# Fitting a minibinder to a DUF1826 protein

The surface this minibinder covers on its target, a DUF1826 domain-containing protein from Pseudomonadota, is formed by two helical stretches and their neighboring loops. It mixes hydrophobic side chains with acidic ones and takes in part of a proline-rich tail.

Target sequence: MLHCLLSDRIGDFAAIYDEDVELVSVSRPASVSLDALAEHLFASRQDVRIEWEQAARDANAPLAALSVSIDAEGLAALGEEIALASDMLSELVGCERVGIRVTTLRRPMCPRFHVDHIPCRMLVTIGGPGTEWIASGDVDQAIVADRDTAAPPIRRGGGIRRLATRNWSLLKGGTWDGRFGGVVHRSPHETVGRLLLSFDPIFTDPGGEPRREDTIVPPDPKP

Starting binder sequence: MTKRERELALVKKLVEEYFASEGTPEEKLQKIVDEAEIEIKKEGFDRKETIAHIRLMVKFPKYLQ

Structure prediction before any mutation:
């Protein structure tokens, strides 16, 4: 049975290599600056949708589009959190580059439960409700596979869980080891605003051939 | 002690050794990784998990406090 590890230590992300672990979620110290940033973005009703790829140790996230509505302290705090998370992910999984997305979401962007078709993804909700997910023991795989149904993929007696706001949450995806199909998750159903950070490791294929870059968007186009 | 507690104790010991040692960061890390490999085999720890644990604690030491 796969399980989730909750921790307050960055070192415990190493548990992602345990075959019985599907998700590691690590709490972060409180940050007045990050809280104020999220509240300010919601109050200003600014839409943020920034997506880029960077060297994992790059400390210069391209956040200039936010400078109109965010003071320098909030912007620096966000940049530092991004740089630290990117560097941690690289140290953990050995990627040299990281795909990063910063988004304000006022409605579910991805309201359907899905799995990611990458090795893993780290999600950080700075403000607002966290990502919803279903523990692997509670997933009805027949529903997950059926693209024509809107039914939640929950076995009888199962429940929907929530990633804690501000936690760094690392989710195994469908290509981690080929045995686990990936953590089933979706955008929260609330219409209150949220600020979401997403981190995807980027690997070069063995032999030096270019790897097709995966994006965070759901992989399945409608027929 | 549980296996998890023994693994954590090993990791803490080796990380302390890293910071107490002389050499380049690469030399010091390789030395403690080599020591870890011996204990991993002896104790039956998960290799990838234990090595990742060491690397994270060496790189992010301010989160040990």
């Amino acid at each position: 049975m796969l399980h989730c590890l909750l921790s307050d230590r960055i070192g415990d992300f190493a548990a992602i290599y345990d075959e019985d672990v599907e998700l590691v979620s690590v709490s972060r110290p409180a940050s007045v600056s990050l809280d104020a940033l999220a509240e300010h973005l919601f109050a200003s009703r600014q839409d943020v949708r920034i997506e880029w790829e960077q060297a994992a140790r790059d400390a210069n996230a391209p956040l200039a589009a936010l400078s109109v509505s965010i003071d320098a302290e909030g912007l620096a705090a966000l940049g530092e959190e991004i740089a630290l998370a990117s560097d941690m992910l690289s140290e953990l999984v050995g990627c040299e580059r990281v795909g990063i997305r910063v988004t304000t979401l006022r409605r579910p962007m991805c309201p359907r439960f899905h799995v990611d078709h990458i090795p893993c993804r780290m999600l950080v909700t700075i403000g607002g409700p966290g990502t919803e997910w279903i523990a692997s023991g509670d997933v009805d795989q027949a529903i997950v596979a059926d693209r024509d149904t809107a039914a939640p993929p929950i076995r009888r007696g199962g429940g929907i869980r929530r990633l804690a706001t501000r936690n760094w949450s690392l989710l195994k995806g469908g290509t981690w080891d080929g045995r686990f199909g990936g953590v089933v998750h979706r955008s929260p159903h609330e219409t209150v605003g949220r600020l979401l950070l997403s981190f995807d490791p980027i690997f070069t294929d063995p032999g030096g051939e270019p790897r097709r870059e995966d994006t965070i968007v759901p992989p399945d186009p409608k027929p | 002690m549980t296996k998890r507690e023994r693994e954590l104790a090993l990791v803490k010991k080796l990380v302390e050794e890293y910071f107490a040692s002389e050499g380049t960061p690469e030399e010091k890390l390789q030395k403690i990784v080599d020591e870890a490999e011996i204990e991993i085999k002896k104790e039956g720890f998960d290799r990838k998990e234990t090595i990742a644990h060491i690397r994270l604690m060496v790189k992010f030491p301010k989160y040990l406090q």

The 65-residue binder meets this surface mainly with its third helix and the loop that follows. The structures and binding changes described here all come from computation, not lab measurement. Each candidate makes one replacement in the running best, which at first is the starting binder.

## The face around the target's Gly11 and Asp12

The first candidate, Arg4Met in the binder's first helix, seems not to matter for predicted binding. Arg4 forms a salt bridge with the target's Asp12 but also sits near its positively charged Arg9, whereas methionine makes no lasting contact. Losing an attraction and a repulsion together may roughly cancel out. Arg4 stays.

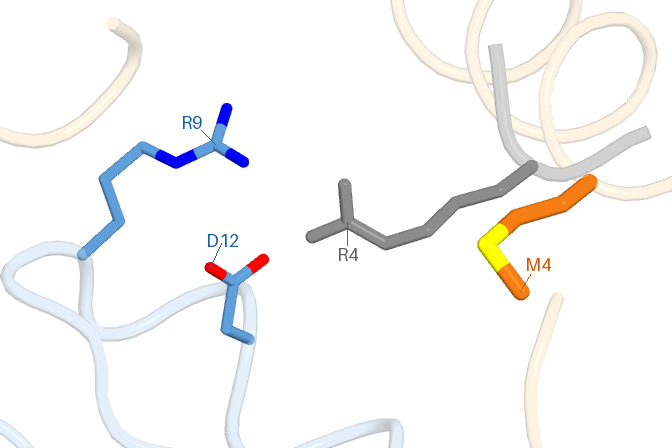
Arg4Met beside the target's Arg9 and Asp12, with the old side chain in gray, the new one in orange and target residues in blue. Dashes in these pictures mark polar contacts in a single prediction; some don't hold up in repeat predictions, and the text doesn't count them.

His53Thr, in the third helix, has a detrimental effect on predicted affinity. Histidine rests against the target's Gly11 and Ala14, which the shorter threonine only grazes. The binder's Arg4 also loses its salt bridge, and its Leu56 loses the target's Phe13. Glycine and alanine project so little that the binder probably has to supply the reach, and His53 is kept.

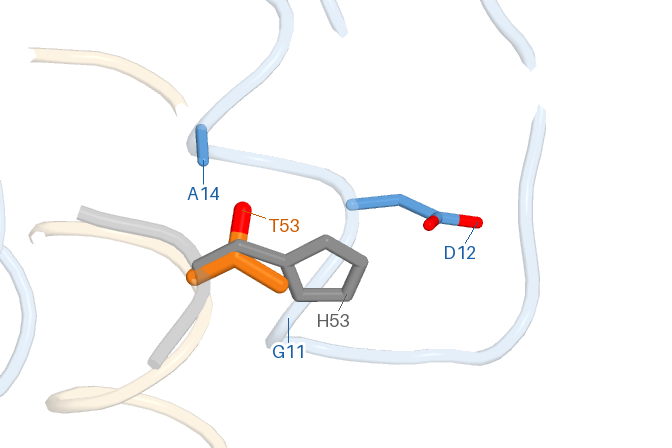
His53Thr with the target's Gly11, Asp12 and Ala14.

Relative to the running best, Leu56Ser is predicted to strongly disfavor complex formation. One helical turn further along, Leu56 nestles among the target's Gly11, Phe13, Met88, Glu91 and Leu92. With serine, the binder can no longer be placed reliably on the target. A small polar side chain presumably cannot fill this largely greasy site, so leucine remains.

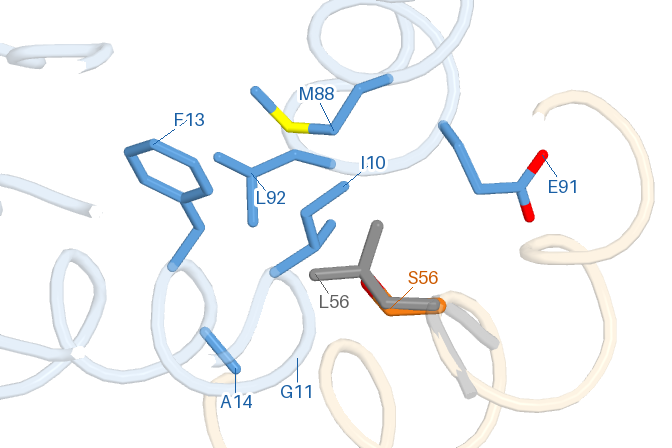
Leu56Ser, with the variant laid onto the earlier pose, among the target's Gly11, Phe13, Met88, Glu91 and Leu92.

## The edge at the target's Tyr17 and Asp18

Glu49Ala, early in the third helix, seems to hurt predicted binding. Glutamate lies against the target's Ala14 and Ala15, close to the like charge of Asp18, while alanine touches Tyr17 instead. New contacts form with the target's tail, but the binder's Leu56 loses the target's Phe13. Removing the repulsion apparently does not make up for the lost packing, and alanine is not adopted.

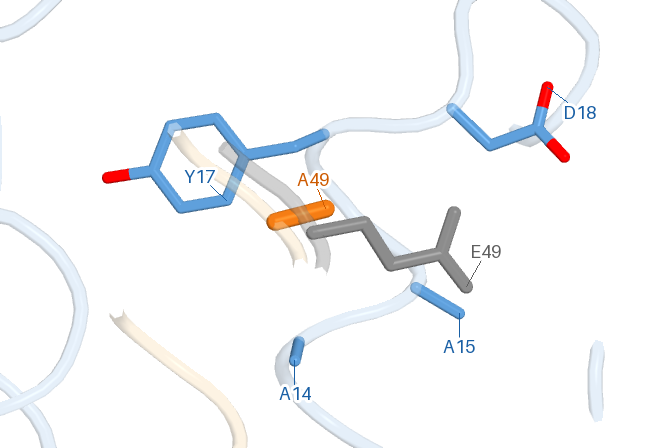
Glu49Ala with the target's Ala14, Ala15, Tyr17 and Asp18.

The expected effect of Glu49Arg on affinity is beneficial. Arginine lies along the target's Ala14, Tyr17 and Asp18 and forms a salt bridge with that aspartate. A long side chain that keeps its packing without repelling Asp18 plausibly explains the gain, which comes despite losses elsewhere, including the salt bridge from the binder's Arg4. This candidate becomes the running best.

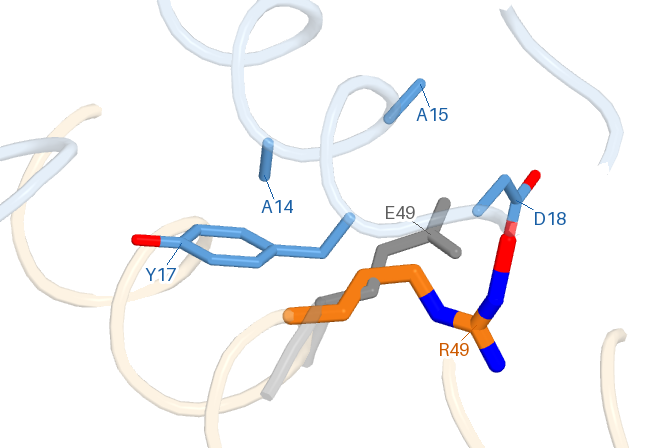
Glu49Arg with the target's Ala14, Ala15, Tyr17 and Asp18.

Compared with that design, Asp46Asn is predicted to favor complex formation. In the loop before the third helix, aspartate hardly reaches the target's Tyr17, but asparagine hydrogen-bonds to its backbone. An amide can donate a hydrogen bond where a carboxylate cannot, which may be the advantage. The binder's Arg47 and Ile51 also pick up the target's Asp220 and Pro221, respectively. Asn46 is carried forward with Arg49.

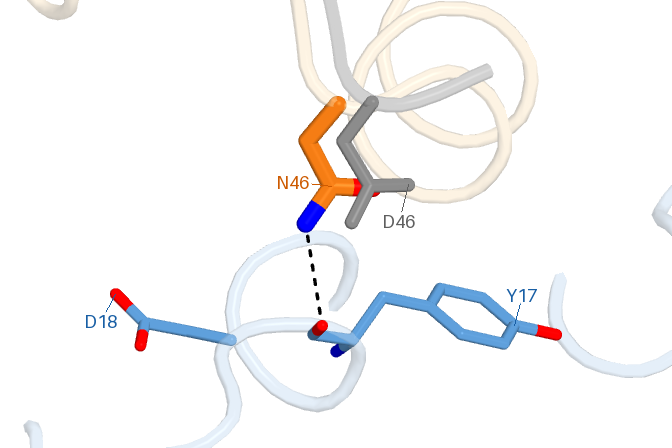
Asp46Asn next to the target's Tyr17 and Asp18.

Asn46Tyr appears to weaken modelled binding. The ring leans on the target's Tyr17, but the backbone hydrogen bond disappears, as do the tail contacts of the binder's Arg47 and Ile51. A new salt bridge from the binder's Arg4 to the target's Asp18 does not seem to compensate. Asn46 stays.

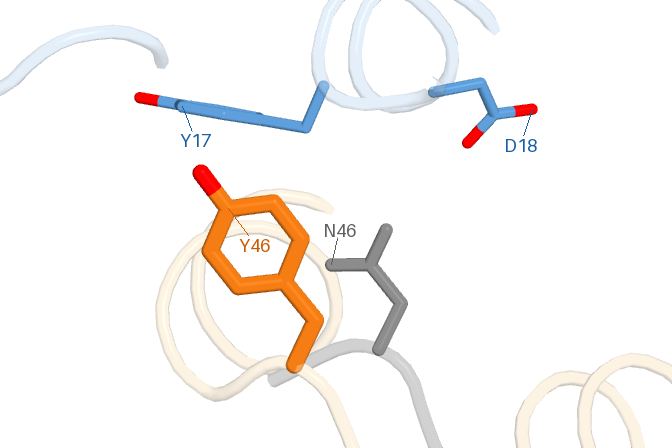
Asn46Tyr next to the target's Tyr17 and Asp18.

For Asn46Trp, the computed effect on affinity is strongly detrimental. Tryptophan also trades the hydrogen bond for packing against the target's Tyr17, and the same tail contacts go. Together, these variants suggest that the position suits a compact, neutral hydrogen-bonding group and suffers as the ring grows. The running best is unchanged.

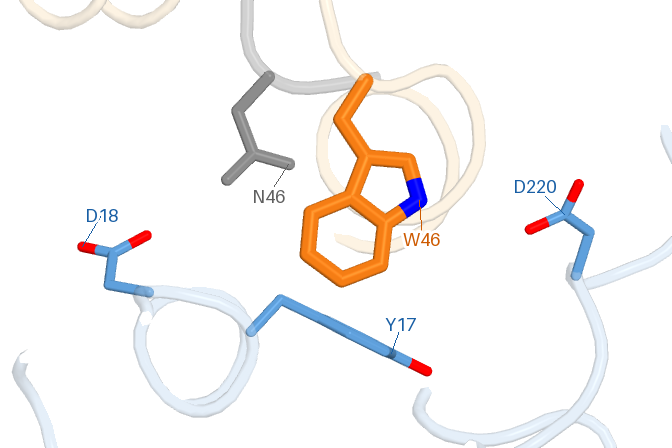
Asn46Trp with the target's Tyr17, Asp18 and Asp220.

Relative to the running best, Arg49Leu seems to leave predicted complex formation unaffected. Leucine gives up the salt bridge but covers the target's Ala14, Ala15, Tyr17 and Asp18. This suggests that positive charge is optional: arginine and leucine both reach Ala14, which alanine fails to do, and neither carries glutamate's negative charge. Arg49 is retained.

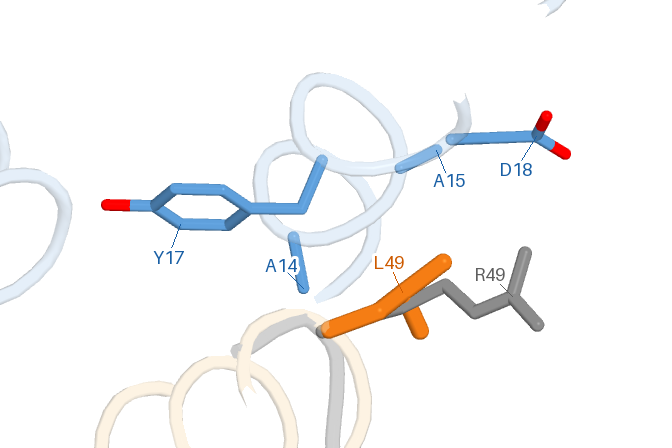
Arg49Leu with the target's Ala14, Ala15, Tyr17 and Asp18.

## The target's tail and the backbone around its Ile10

Ile51Trp, in the third helix, seems to make no difference to predicted binding. Isoleucine sits against Pro221 in the target's tail, while the larger tryptophan only brushes it. That contact probably contributes little by itself, and Ile51 stays.

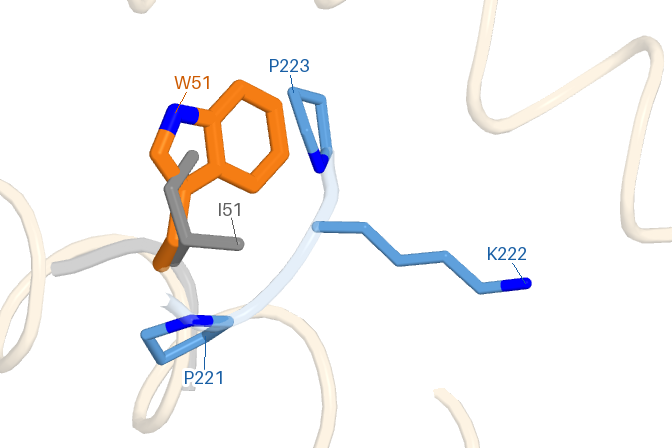
Ile51Trp near the target's Pro221, Lys222 and Pro223.

Leu64Asn, in the binder's closing loop, has a beneficial effect on computed affinity. Leucine makes only glancing contact with the target's Arg9, whereas asparagine hydrogen-bonds to the backbone of Gly11. The target's Ile10 also gains packing from the binder's Leu56 and a backbone-to-backbone hydrogen bond with the binder's Tyr63. Fastening the loop this way appears to outweigh polar contacts lost by the binder's Arg55 and Lys59. Asn64 joins the running best.

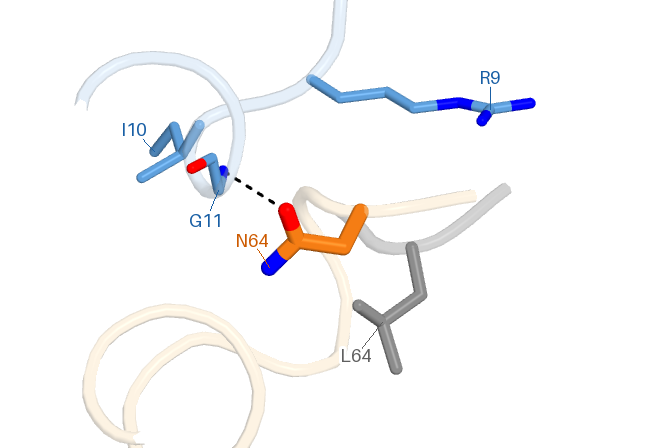
Leu64Asn beside the target's Arg9, Ile10 and Gly11.

Against this updated design, Arg47His is predicted to leave complex formation about the same. At the start of the third helix, arginine pairs with the target's Asp220, while histidine finds no stable partner. Meanwhile, the binder's Lys59 regains a salt bridge with the target's Asp87. Either this offsets the loss or the link to the tail is worth little. Arg47 is kept.

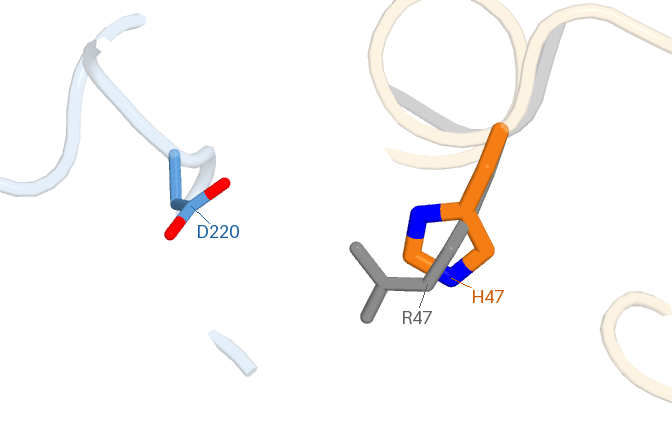
Arg47His near the target's Asp220.

Back in the closing loop, Tyr63Ser seems not to matter for modelled binding. Tyrosine touches the target's Ile10, Arg28 and Leu84, and serine keeps only Ile10. The hydrogen bond between the two backbones survives, which may be why the ring is dispensable. With nothing gained, Tyr63 remains.

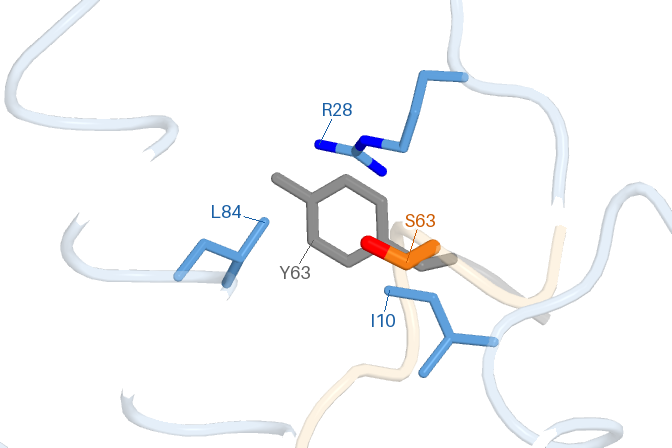
Tyr63Ser with the target's Ile10, Arg28 and Leu84.

No effect on affinity is expected from Tyr63Glu. Glutamate preserves the backbone bond and lies against the target's Ile10 and Leu84, but forms no salt bridge with Arg28. Having an opposite charge nearby does not guarantee a pairing, and the replacement is not carried forward.

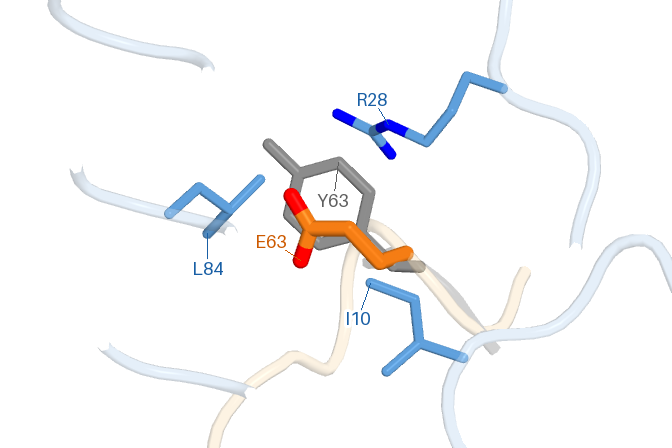
Tyr63Glu with the target's Ile10, Arg28 and Leu84.

Relative to the running best, Tyr63Trp seems to leave computed complex formation unchanged. Tryptophan touches the target's Pro29 in place of Arg28, while retaining Ile10, Leu84 and the backbone bond. Small, acidic and aromatic residues all fare alike here, suggesting that the main chain does the useful work. Tyrosine stays.

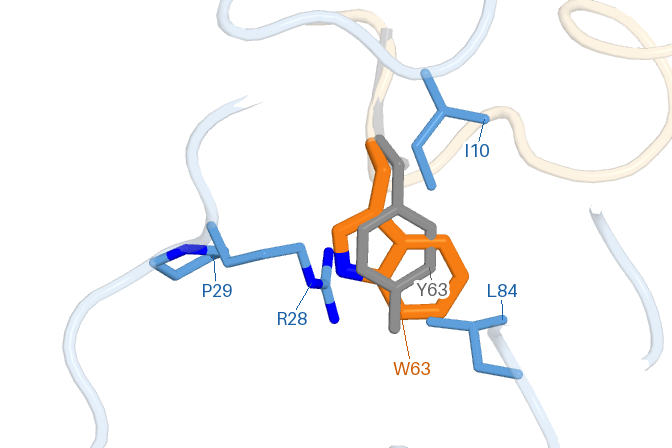
Tyr63Trp with the target's Ile10, Arg28, Pro29 and Leu84.

Asn64Trp seems to hurt predicted binding. Tryptophan rests on the target's Ile10 but gives up the hydrogen bond to Gly11, and the binder's Leu56 loses the target's Ile10 and Phe13. As with leucine at position 64, hydrophobic bulk looks like a poor substitute for a well-placed amide. Asn64 is kept.

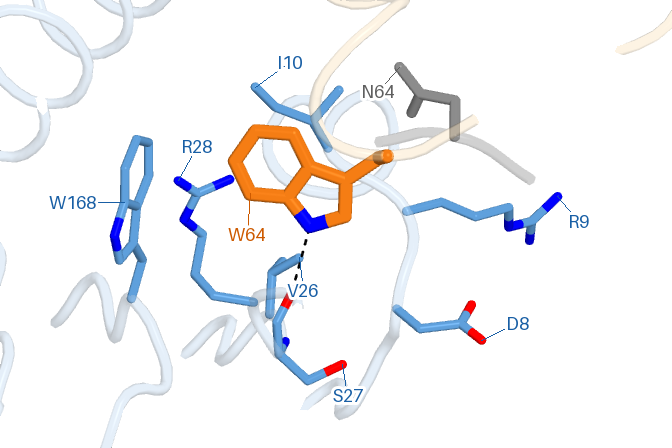
Asn64Trp, with the old binder laid onto the new pose, near target residues including Arg9, Ile10, Arg28 and Trp168.

## The interface as a whole

The best design overall combines Asp46Asn, Glu49Arg and Leu64Asn. It is predicted to bind far better than the starting binder, and its interface is modelled with confidence.

Final binder sequence: MTKRERELALVKKLVEEYFASEGTPEEKLQKIVDEAEIEIKKEGFNRKRTIAHIRLMVKFPKYNQ

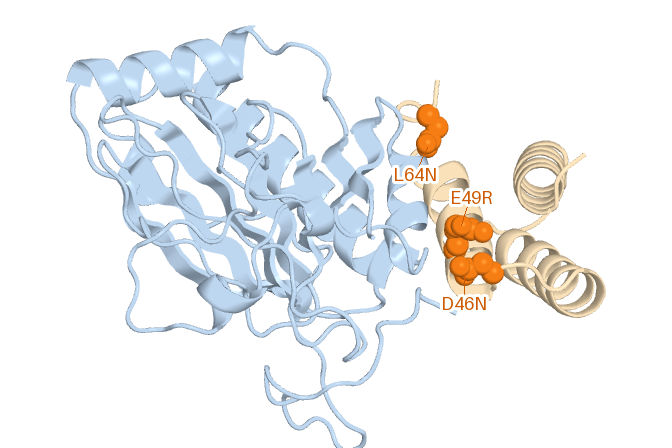
The final complex, with the target in pale blue, the binder in pale orange and the side chains that differ from the start as orange spheres.

Against this target, the predictions favor a helix with a hydrophobic anchor like Leu56 against the target's Phe13 and Met88, and a residue with the reach of His53 over the target's Gly11 and Ala14. Binder position 49 does best with a longer, non-acidic side chain, such as arginine or leucine. On either side of the helix, asparagines at binder positions 46 and 64 supply hydrogen bonds to the target's backbone at Tyr17 and Gly11.

Binder positions 4, 47, 51 and 63 tolerate the replacements tried, while other contacting residues, including the binder's Lys48, Arg55 and Phe60, are untested. The predictions argue against small polar residues at 53 and 56, alanine or glutamate at 49, and bulky aromatic rings in place of either asparagine.